# Side-chain swaps in a nanobody against mtnN

The target was 5'-methylthioadenosine/S-adenosylhomocysteine nucleosidase (mtnN) from Buchnera aphidicola subsp. Baizongia pistaciae.

Target sequence: MKKEIKKNYRIGIIAALQQEVQILFNKLKNYKINKISNITFYIGNIHNIHVVLAKSGVGKVFSGITCALLLQKYKVKFIINIGSAGSLNKNLKPGSIIIPTNVCYHDVNLTAFGYSIGQIKNCPKTFLSNTLMLKLTEKYLFENKIKYQKKLMISGDIFIDTCEKKSLLKKRFPKAIAVDMEAAAIAHVCYQFNIPILIIKSISDSSDINAADNFKYFINLASKNSSLVTINVLQTLFKNTKNILFDNNNRC

Starting nanobody, numbered sequentially along the chain: EVQLLESGGGEVQPGGSLRLSCAASGFTFSSYYISWYRQAPGKQREWVSTITSGGSTNYAESVKGRFTISRDNAKNTLYLQMSSLRAEDTAVYYCATHYDLSSGEYYYFDYWGQGTLVTVKP

Backbone model:
Amino acid sequence: MKKEIKKNYRIGIIAALQQEVQILFNKLKNYKINKISNITFYIGNIHNIHVVLAKSGVGKVFSGITCALLLQKYKVKFIINIGSAGSLNKNLKPGSIIIPTNVCYHDVNLTAFGYSIGQIKNCPKTFLSNTLMLKLTEKYLFENKIKYQKKLMISGDIFIDTCEKKSLLKKRFPKAIAVDMEAAAIAHVCYQFNIPILIIKSISDSSDINAADNFKYFINLASKNSSLVTINVLQTLFKNTKNILFDNNNRC
Amino acid sequence: EVQLLESGGGEVQPGGSLRLSCAASGFTFSSYYISWYRQAPGKQREWVSTITSGGSTNYAESVKGRFTISRDNAKNTLYLQMSSLRAEDTAVYYCATHYDLSSGEYYYFDYWGQGTLVTVKP
């Protein structure tokens, strides 16, 4: 009996919080809910595309475990990380769209051993988003006149809510435009398993003394924007799954 | 064409009050989160207050209890009632919208009006 590879094409979508997955969950058809530890998986279809939507919890460990389960248990072909981020750039108001080209940790320091700030041993300086997934997403955004930024985003297990923390990060990572608590860990897992990743974030705060209050009031808007971009590119990404996988393998 | 026009600035004494207005046109005002920002001379622009499309309000810590944001969707107008004004409130005040893809509008609103100057005398 021959296996049908096309029948096993699943796309993994991961975010930390219920607000960040809710809009995609509302679009999910014929779904099942599976809980493993504190992690929730919603397995179903969006626009007849097989999707495993995961609510991971906050931070590097929760998101790393969730990503590994998406890859090994659910055998997803690529990962889309969505949700909110804090801004490090004055040009990014809450609601702004970010599709990072690369991510790294901001709370890793192995410089005593000759590595760059943010670099894990035996890993690249930054983890890259898949080039074809970025191009297809940029095409959608451009055709719809939706402004966005791409550049470096940084991740760590610290919610950035003071001028001192923000200034330190801007000094250490002058190219970074945004900060979150999950993306670098998810990209790190994808790197280890050679899986394409796309990251779609929307700004919820400015990583300053007002960040927690801004997050509370803007999380629904940021979640809506990141989810709507994802929904609108999902079919195009799915149709290009083989090309996305091929492009990713030829880079390494 | 999206337009945001701020008004109501002026000079006041410490402890005084002002009411700023922002007249909006060219988009569905009621569907958007709208904010006040301010920029003091030589400083970077900073967030002051936001009102959501549903009417929920949020304030920067530096202005809580002194400033009140409100909106009149029938008049497409945003307001900022400022009281107990201090020297550090001296700035040009701007209104701005926040991008919302569900609104059906395709344009990113990275728009700042010319602002309205508030001067609190020493």

All structures and binding effects here were predicted by computation, and none was measured experimentally.

## His98 to Met and Ser102 to Glu

Swapping His98 to Met and Ser102 to Glu, both in CDR3, gave a variant that ranked far lower than the starting design, which remained the incumbent. His98 had hydrogen-bonded to the backbone of target Pro94 and rested against that proline and Phe218, while Ser102 had hydrogen-bonded to target Lys224.

The variant could not be placed reliably on the target, so its contacts were unknown. Methionine cannot reproduce the histidine's hydrogen bond, and glutamate may have been too long despite the nearby positive charge. Either swap could have been responsible.

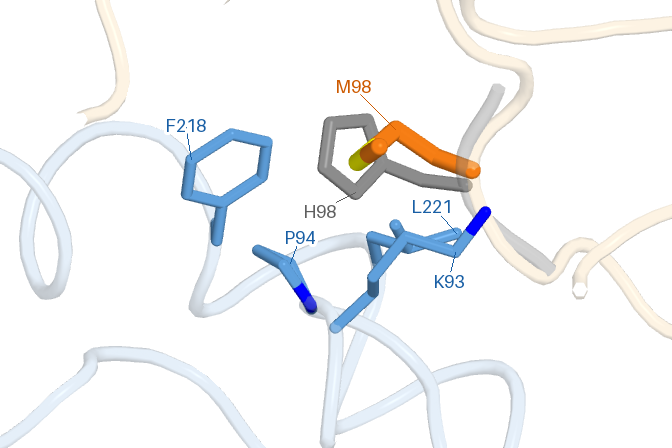
His98 to Met, with the old side chain in gray, the new one in orange, and target Lys93, Pro94, Phe218 and Leu221 in blue. Throughout, dashed lines are the polar contacts of just the one model drawn; only those that persist from model to model count as bonds in the text.

## Ile34 to Met and Tyr108 to Asp

The modelled interface improved with Ile34 to Met in CDR1 and Tyr108 to Asp in CDR3, and this variant became the incumbent. Neither residue at position 34 made steady contact with the target. Tyr108 had leaned on target Lys147, and aspartate kept that contact while adding a salt bridge. Charge pairing was the likelier source of the gain, although neither swap was tested alone.

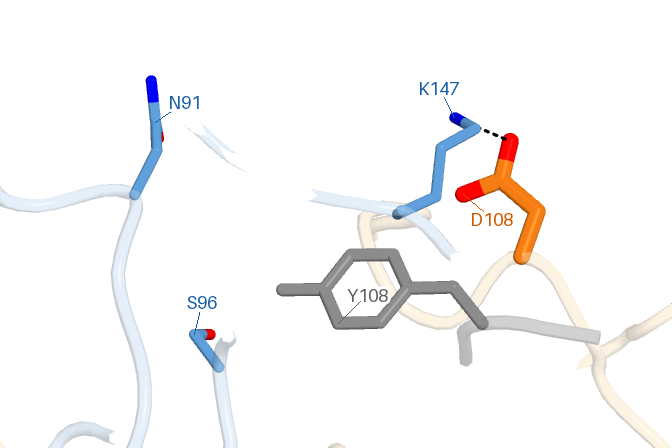
Tyr108 to Asp beside target Asn91, Ser96 and Lys147.

## Tyr106 to Val and Phe109 to Tyr

Two CDR3 swaps, Tyr106 to Val and Phe109 to Tyr, left the ranking about level and were not kept. Tyr106 had touched target Asn144 and Ile146, whereas the smaller valine met Lys145. Tyr109 retained its backbone hydrogen bond to target Lys93 and also reached Lys147, hydrogen-bonding to its backbone.

Binder Tyr99 and Asp108, meanwhile, stopped packing against Lys147, so gains and losses may have cancelled.

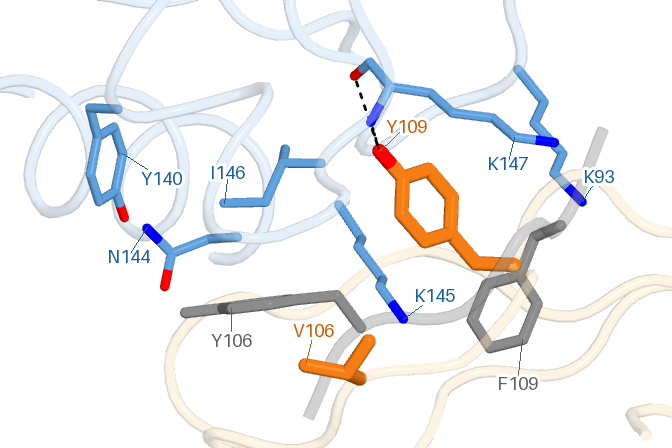
Tyr106 to Val and Phe109 to Tyr, with target residues including Lys93, Asn144, Lys145, Ile146 and Lys147.

## Thr50 to Val

Thr50 to Val in CDR2 was predicted to destabilize the complex, and the incumbent stayed. Both side chains lay against target Tyr217 and Phe218, and binder Thr57 and Asn58 even gained hydrogen bonds to the target. Valine replaces threonine's hydroxyl with a methyl, a seemingly reasonable match for two aromatic rings. The contacts did not explain the decline.

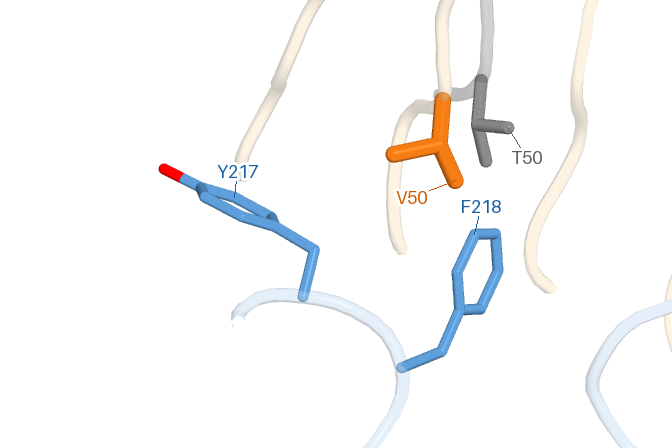
Thr50 to Val next to target Tyr217 and Phe218.

## Met34 to Ile and Tyr107 to Thr

Reverting Met34 to Ile while changing CDR3 Tyr107 to Thr was slightly inferior by the score, so both swaps were dropped. Neither position engaged the target consistently, before or after. An indirect effect on loop shape was possible, but the contacts offered no clear cause.

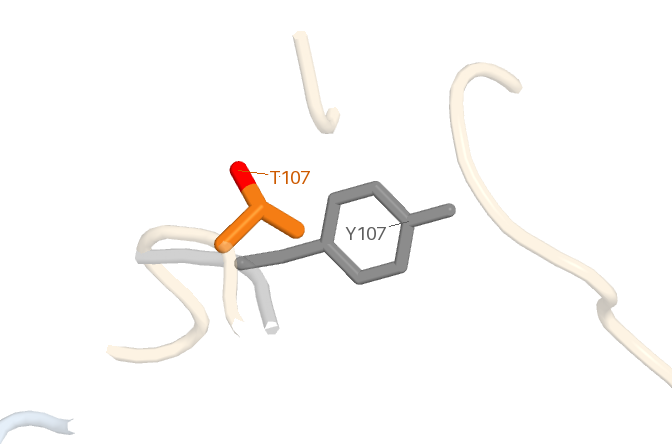
Tyr107 to Thr, with no target residue near enough to draw.

## Thr52 to Ser, Ala96 to Thr and Tyr106 to Val

This variant combined Thr52 to Ser in CDR2 with Ala96 to Thr and Tyr106 to Val in CDR3. It ranked slightly higher and took over as incumbent.

Ser52 preserved the backbone hydrogen bond to target Tyr217 but gave up threonine's packing there, while binder Tyr33 gained contact with that tyrosine. Ala96 had only grazed target Lys93, whereas threonine, which carries a hydroxyl, hydrogen-bonded to it. Val106 still touched target Ile146 but lost Asn144. The added hydrogen bond plausibly helped, though its contribution was not isolated.

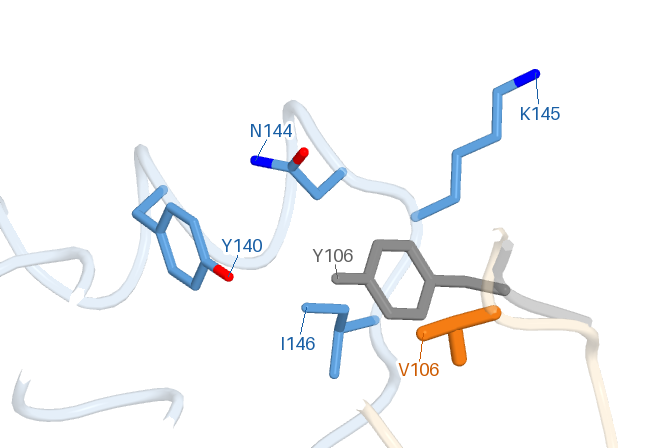
Tyr106 to Val among target Tyr140, Asn144, Lys145 and Ile146.

## Phe109 to Tyr

On its own, Phe109 to Tyr made no appreciable difference to the ranking and was not adopted. The backbone bond to target Lys93 persisted, and tyrosine again added packing and a hydrogen bond at target Lys147. Framework Trp112 of the binder lost its contact with Lys93. The useful part of residue 109 may therefore have been its backbone, which both residues share.

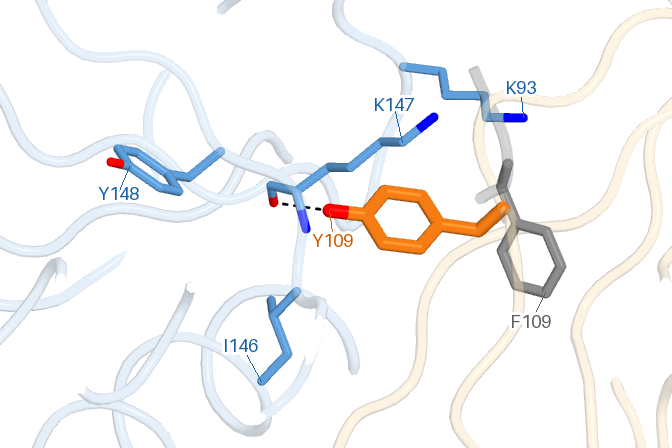
Phe109 to Tyr with target Lys93, Ile146, Lys147 and Tyr148.

## Ser56 to Asn

With Ser56 to Asn in CDR2, predicted stability was essentially unchanged, and serine stayed. Both residues hydrogen-bonded to target Tyr217 through their own backbone, which probably explained why another small polar side chain was tolerated.

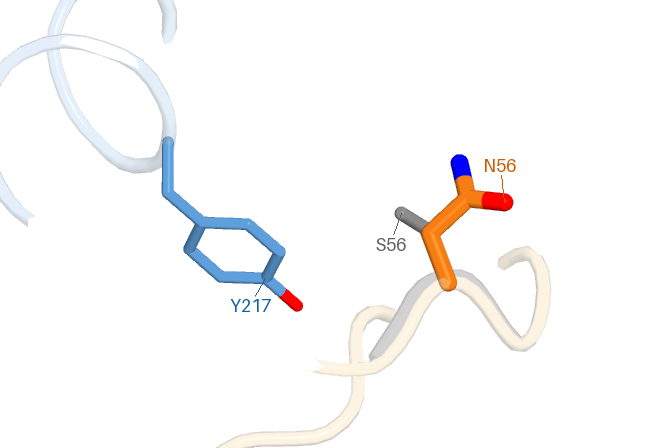
Ser56 to Asn beside target Tyr217.

## Ser56 to Phe and Asn58 to Met

The modelled interface deteriorated sharply with Ser56 to Phe and Asn58 to Met, and this CDR2 pair was discarded. In the incumbent, Ser56 had bonded to target Tyr217 and Asn58 had nestled against it. No dependable binding arrangement emerged for the variant. Larger, greasier side chains may have crowded the loop around that tyrosine, but the two effects could not be separated.

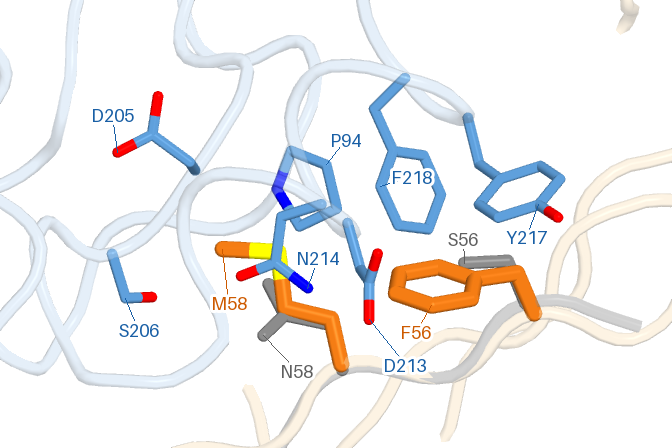
Ser56 to Phe and Asn58 to Met, with the incumbent overlaid on the variant's pose, near target residues including Asp213, Asn214, Tyr217 and Phe218.

## Thr97 to Ser and Ser103 to Thr

Thr97 to Ser and Ser103 to Thr, both in CDR3, were together superior by the score and were carried forward. Position 97 kept its backbone hydrogen bond to target Lys93, position 103 had no lasting target contact in either form, and binder Trp112 lost its packing against Lys93. These contacts did not account for the gain. Removing one methyl group and adding another may have altered the loop's preferred shape.

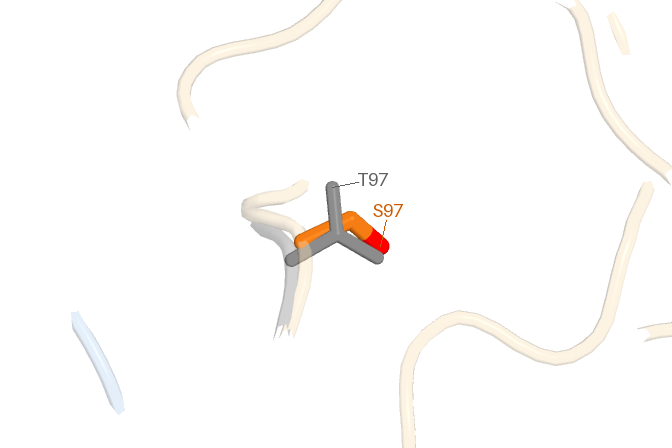
Thr97 to Ser, with no target residue within drawing distance.

## Asp110 to Tyr

Changing CDR3 Asp110 to Tyr ranked slightly lower, leaving the incumbent in place. Aspartate had touched target Lys147, and the larger ring additionally reached Asn91, Leu92 and Ser96. Among other shifts, however, binder Lys64 lost its salt bridge to target Asp213, and binder Tyr33 lost contact with target Leu221. Wider local packing may have come at the expense of fit elsewhere.

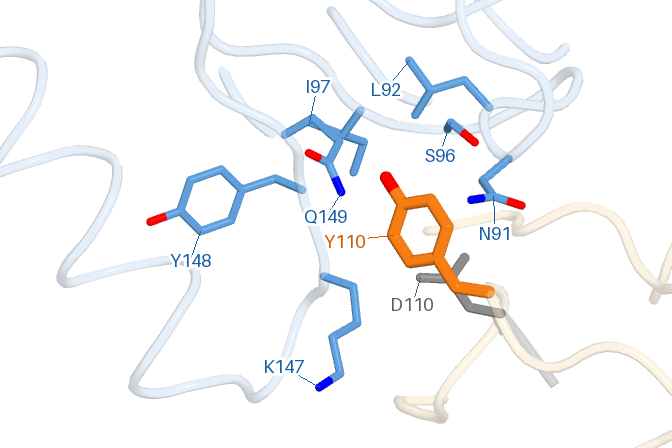
Asp110 to Tyr with target residues including Asn91, Leu92, Ser96 and Lys147.

## Thr50 to Val and Phe109 to Tyr

Pairing Thr50 to Val with Phe109 to Tyr produced a near tie with the incumbent, which was retained. Val50 met target Tyr217 and Phe218 as threonine had, and Tyr109 made only the backbone bond to target Lys93. Valine's earlier penalty was not evident, perhaps because of the accompanying tyrosine or the swaps adopted in between.

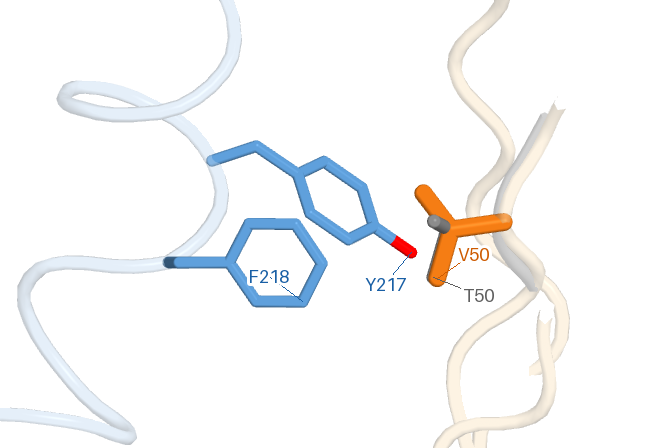
Thr50 to Val against target Tyr217 and Phe218.

## Ile51 to Tyr, Ser52 to Leu and Asp100 to Ser

Ile51 to Tyr and Ser52 to Leu in CDR2, together with Asp100 to Ser in CDR3, were predicted to destabilize the complex, and none was kept. Position 51 lost its marginal contact with target Tyr217. Leu52 only brushed that residue, and the backbone bonds to it from binder positions 52 and 56 both disappeared.

Asp100 had packed against target Leu221 and formed a salt bridge with Lys224, whereas neutral serine merely skimmed Leu221 and Asn225. The lost charge pair, the disturbed CDR2 contacts, or both could have caused the decline.

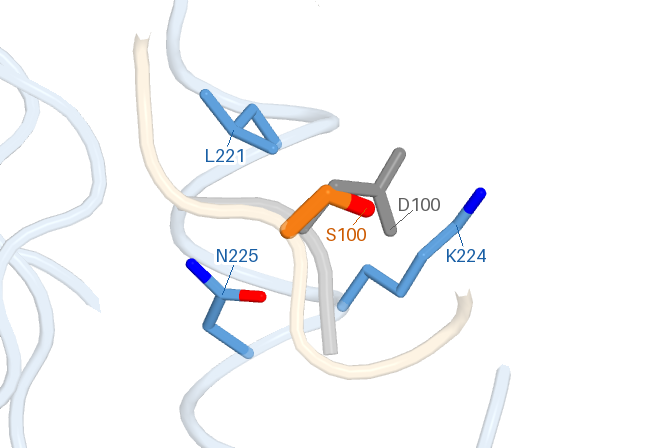
Asp100 to Ser near target Leu221, Lys224 and Asn225.

## Thr50 to Val, Ser56 to Thr and Phe109 to Tyr

A variant carrying Thr50 to Val, Ser56 to Thr and Phe109 to Tyr ranked about the same as the incumbent and did not replace it. Contacts at positions 50 and 109 were unchanged. Thr56 kept the backbone bond to target Tyr217 and added packing against it, without evident benefit.

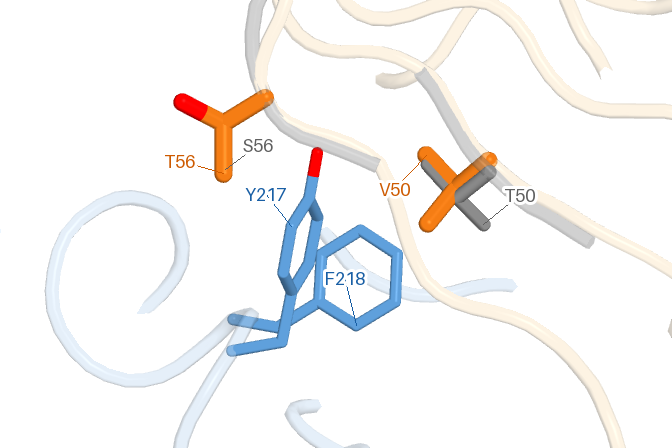
Thr50 to Val and Ser56 to Thr with target Tyr217 and Phe218.

## What this target wants from a binder

The best design carried Ile34 to Met, Thr52 to Ser, Ala96 to Thr, Thr97 to Ser, Ser103 to Thr, Tyr106 to Val and Tyr108 to Asp. It ranked far higher than the start, and its interface was predicted with confidence.

Final sequence: EVQLLESGGGEVQPGGSLRLSCAASGFTFSSYYMSWYRQAPGKQREWVSTISSGGSTNYAESVKGRFTISRDNAKNTLYLQMSSLRAEDTAVYYCTSHYDLSTGEVYDFDYWGQGTLVTVKP

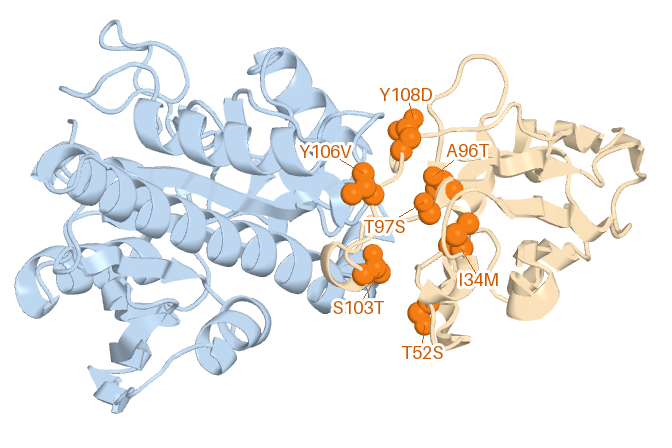
The final complex, with the target in pale blue, the binder in pale orange and side chains differing from the start as orange spheres.

The predictions favored a close fit around target Tyr217 and Phe218, supplied by binder Tyr33, His98 and small polar residues at 50, 52, 56 and 58. Nearby, framework Trp47 covered target Asn210 and Asn214, and binder Lys64 paired with target Asp213.

In CDR3, they favored polar partners for the target's lysines: Asp100 and Ser102 for Lys224, Asp108 for Lys147, and Thr96 plus the backbones of 97 and 109 for Lys93. Binder Leu101 provided a hydrophobic anchor against target Ile146, Leu228 and Val229. Position 109 accepted Phe or Tyr, and position 56 accepted Ser, Asn or Thr.

The predictions disfavored the combinations that put bulky residues into CDR2, one of which also removed Asp100, and the joint replacement of His98 and Ser102. Valine at 50 offered no advantage, and tyrosine at 110 was slightly detrimental despite touching more of the target.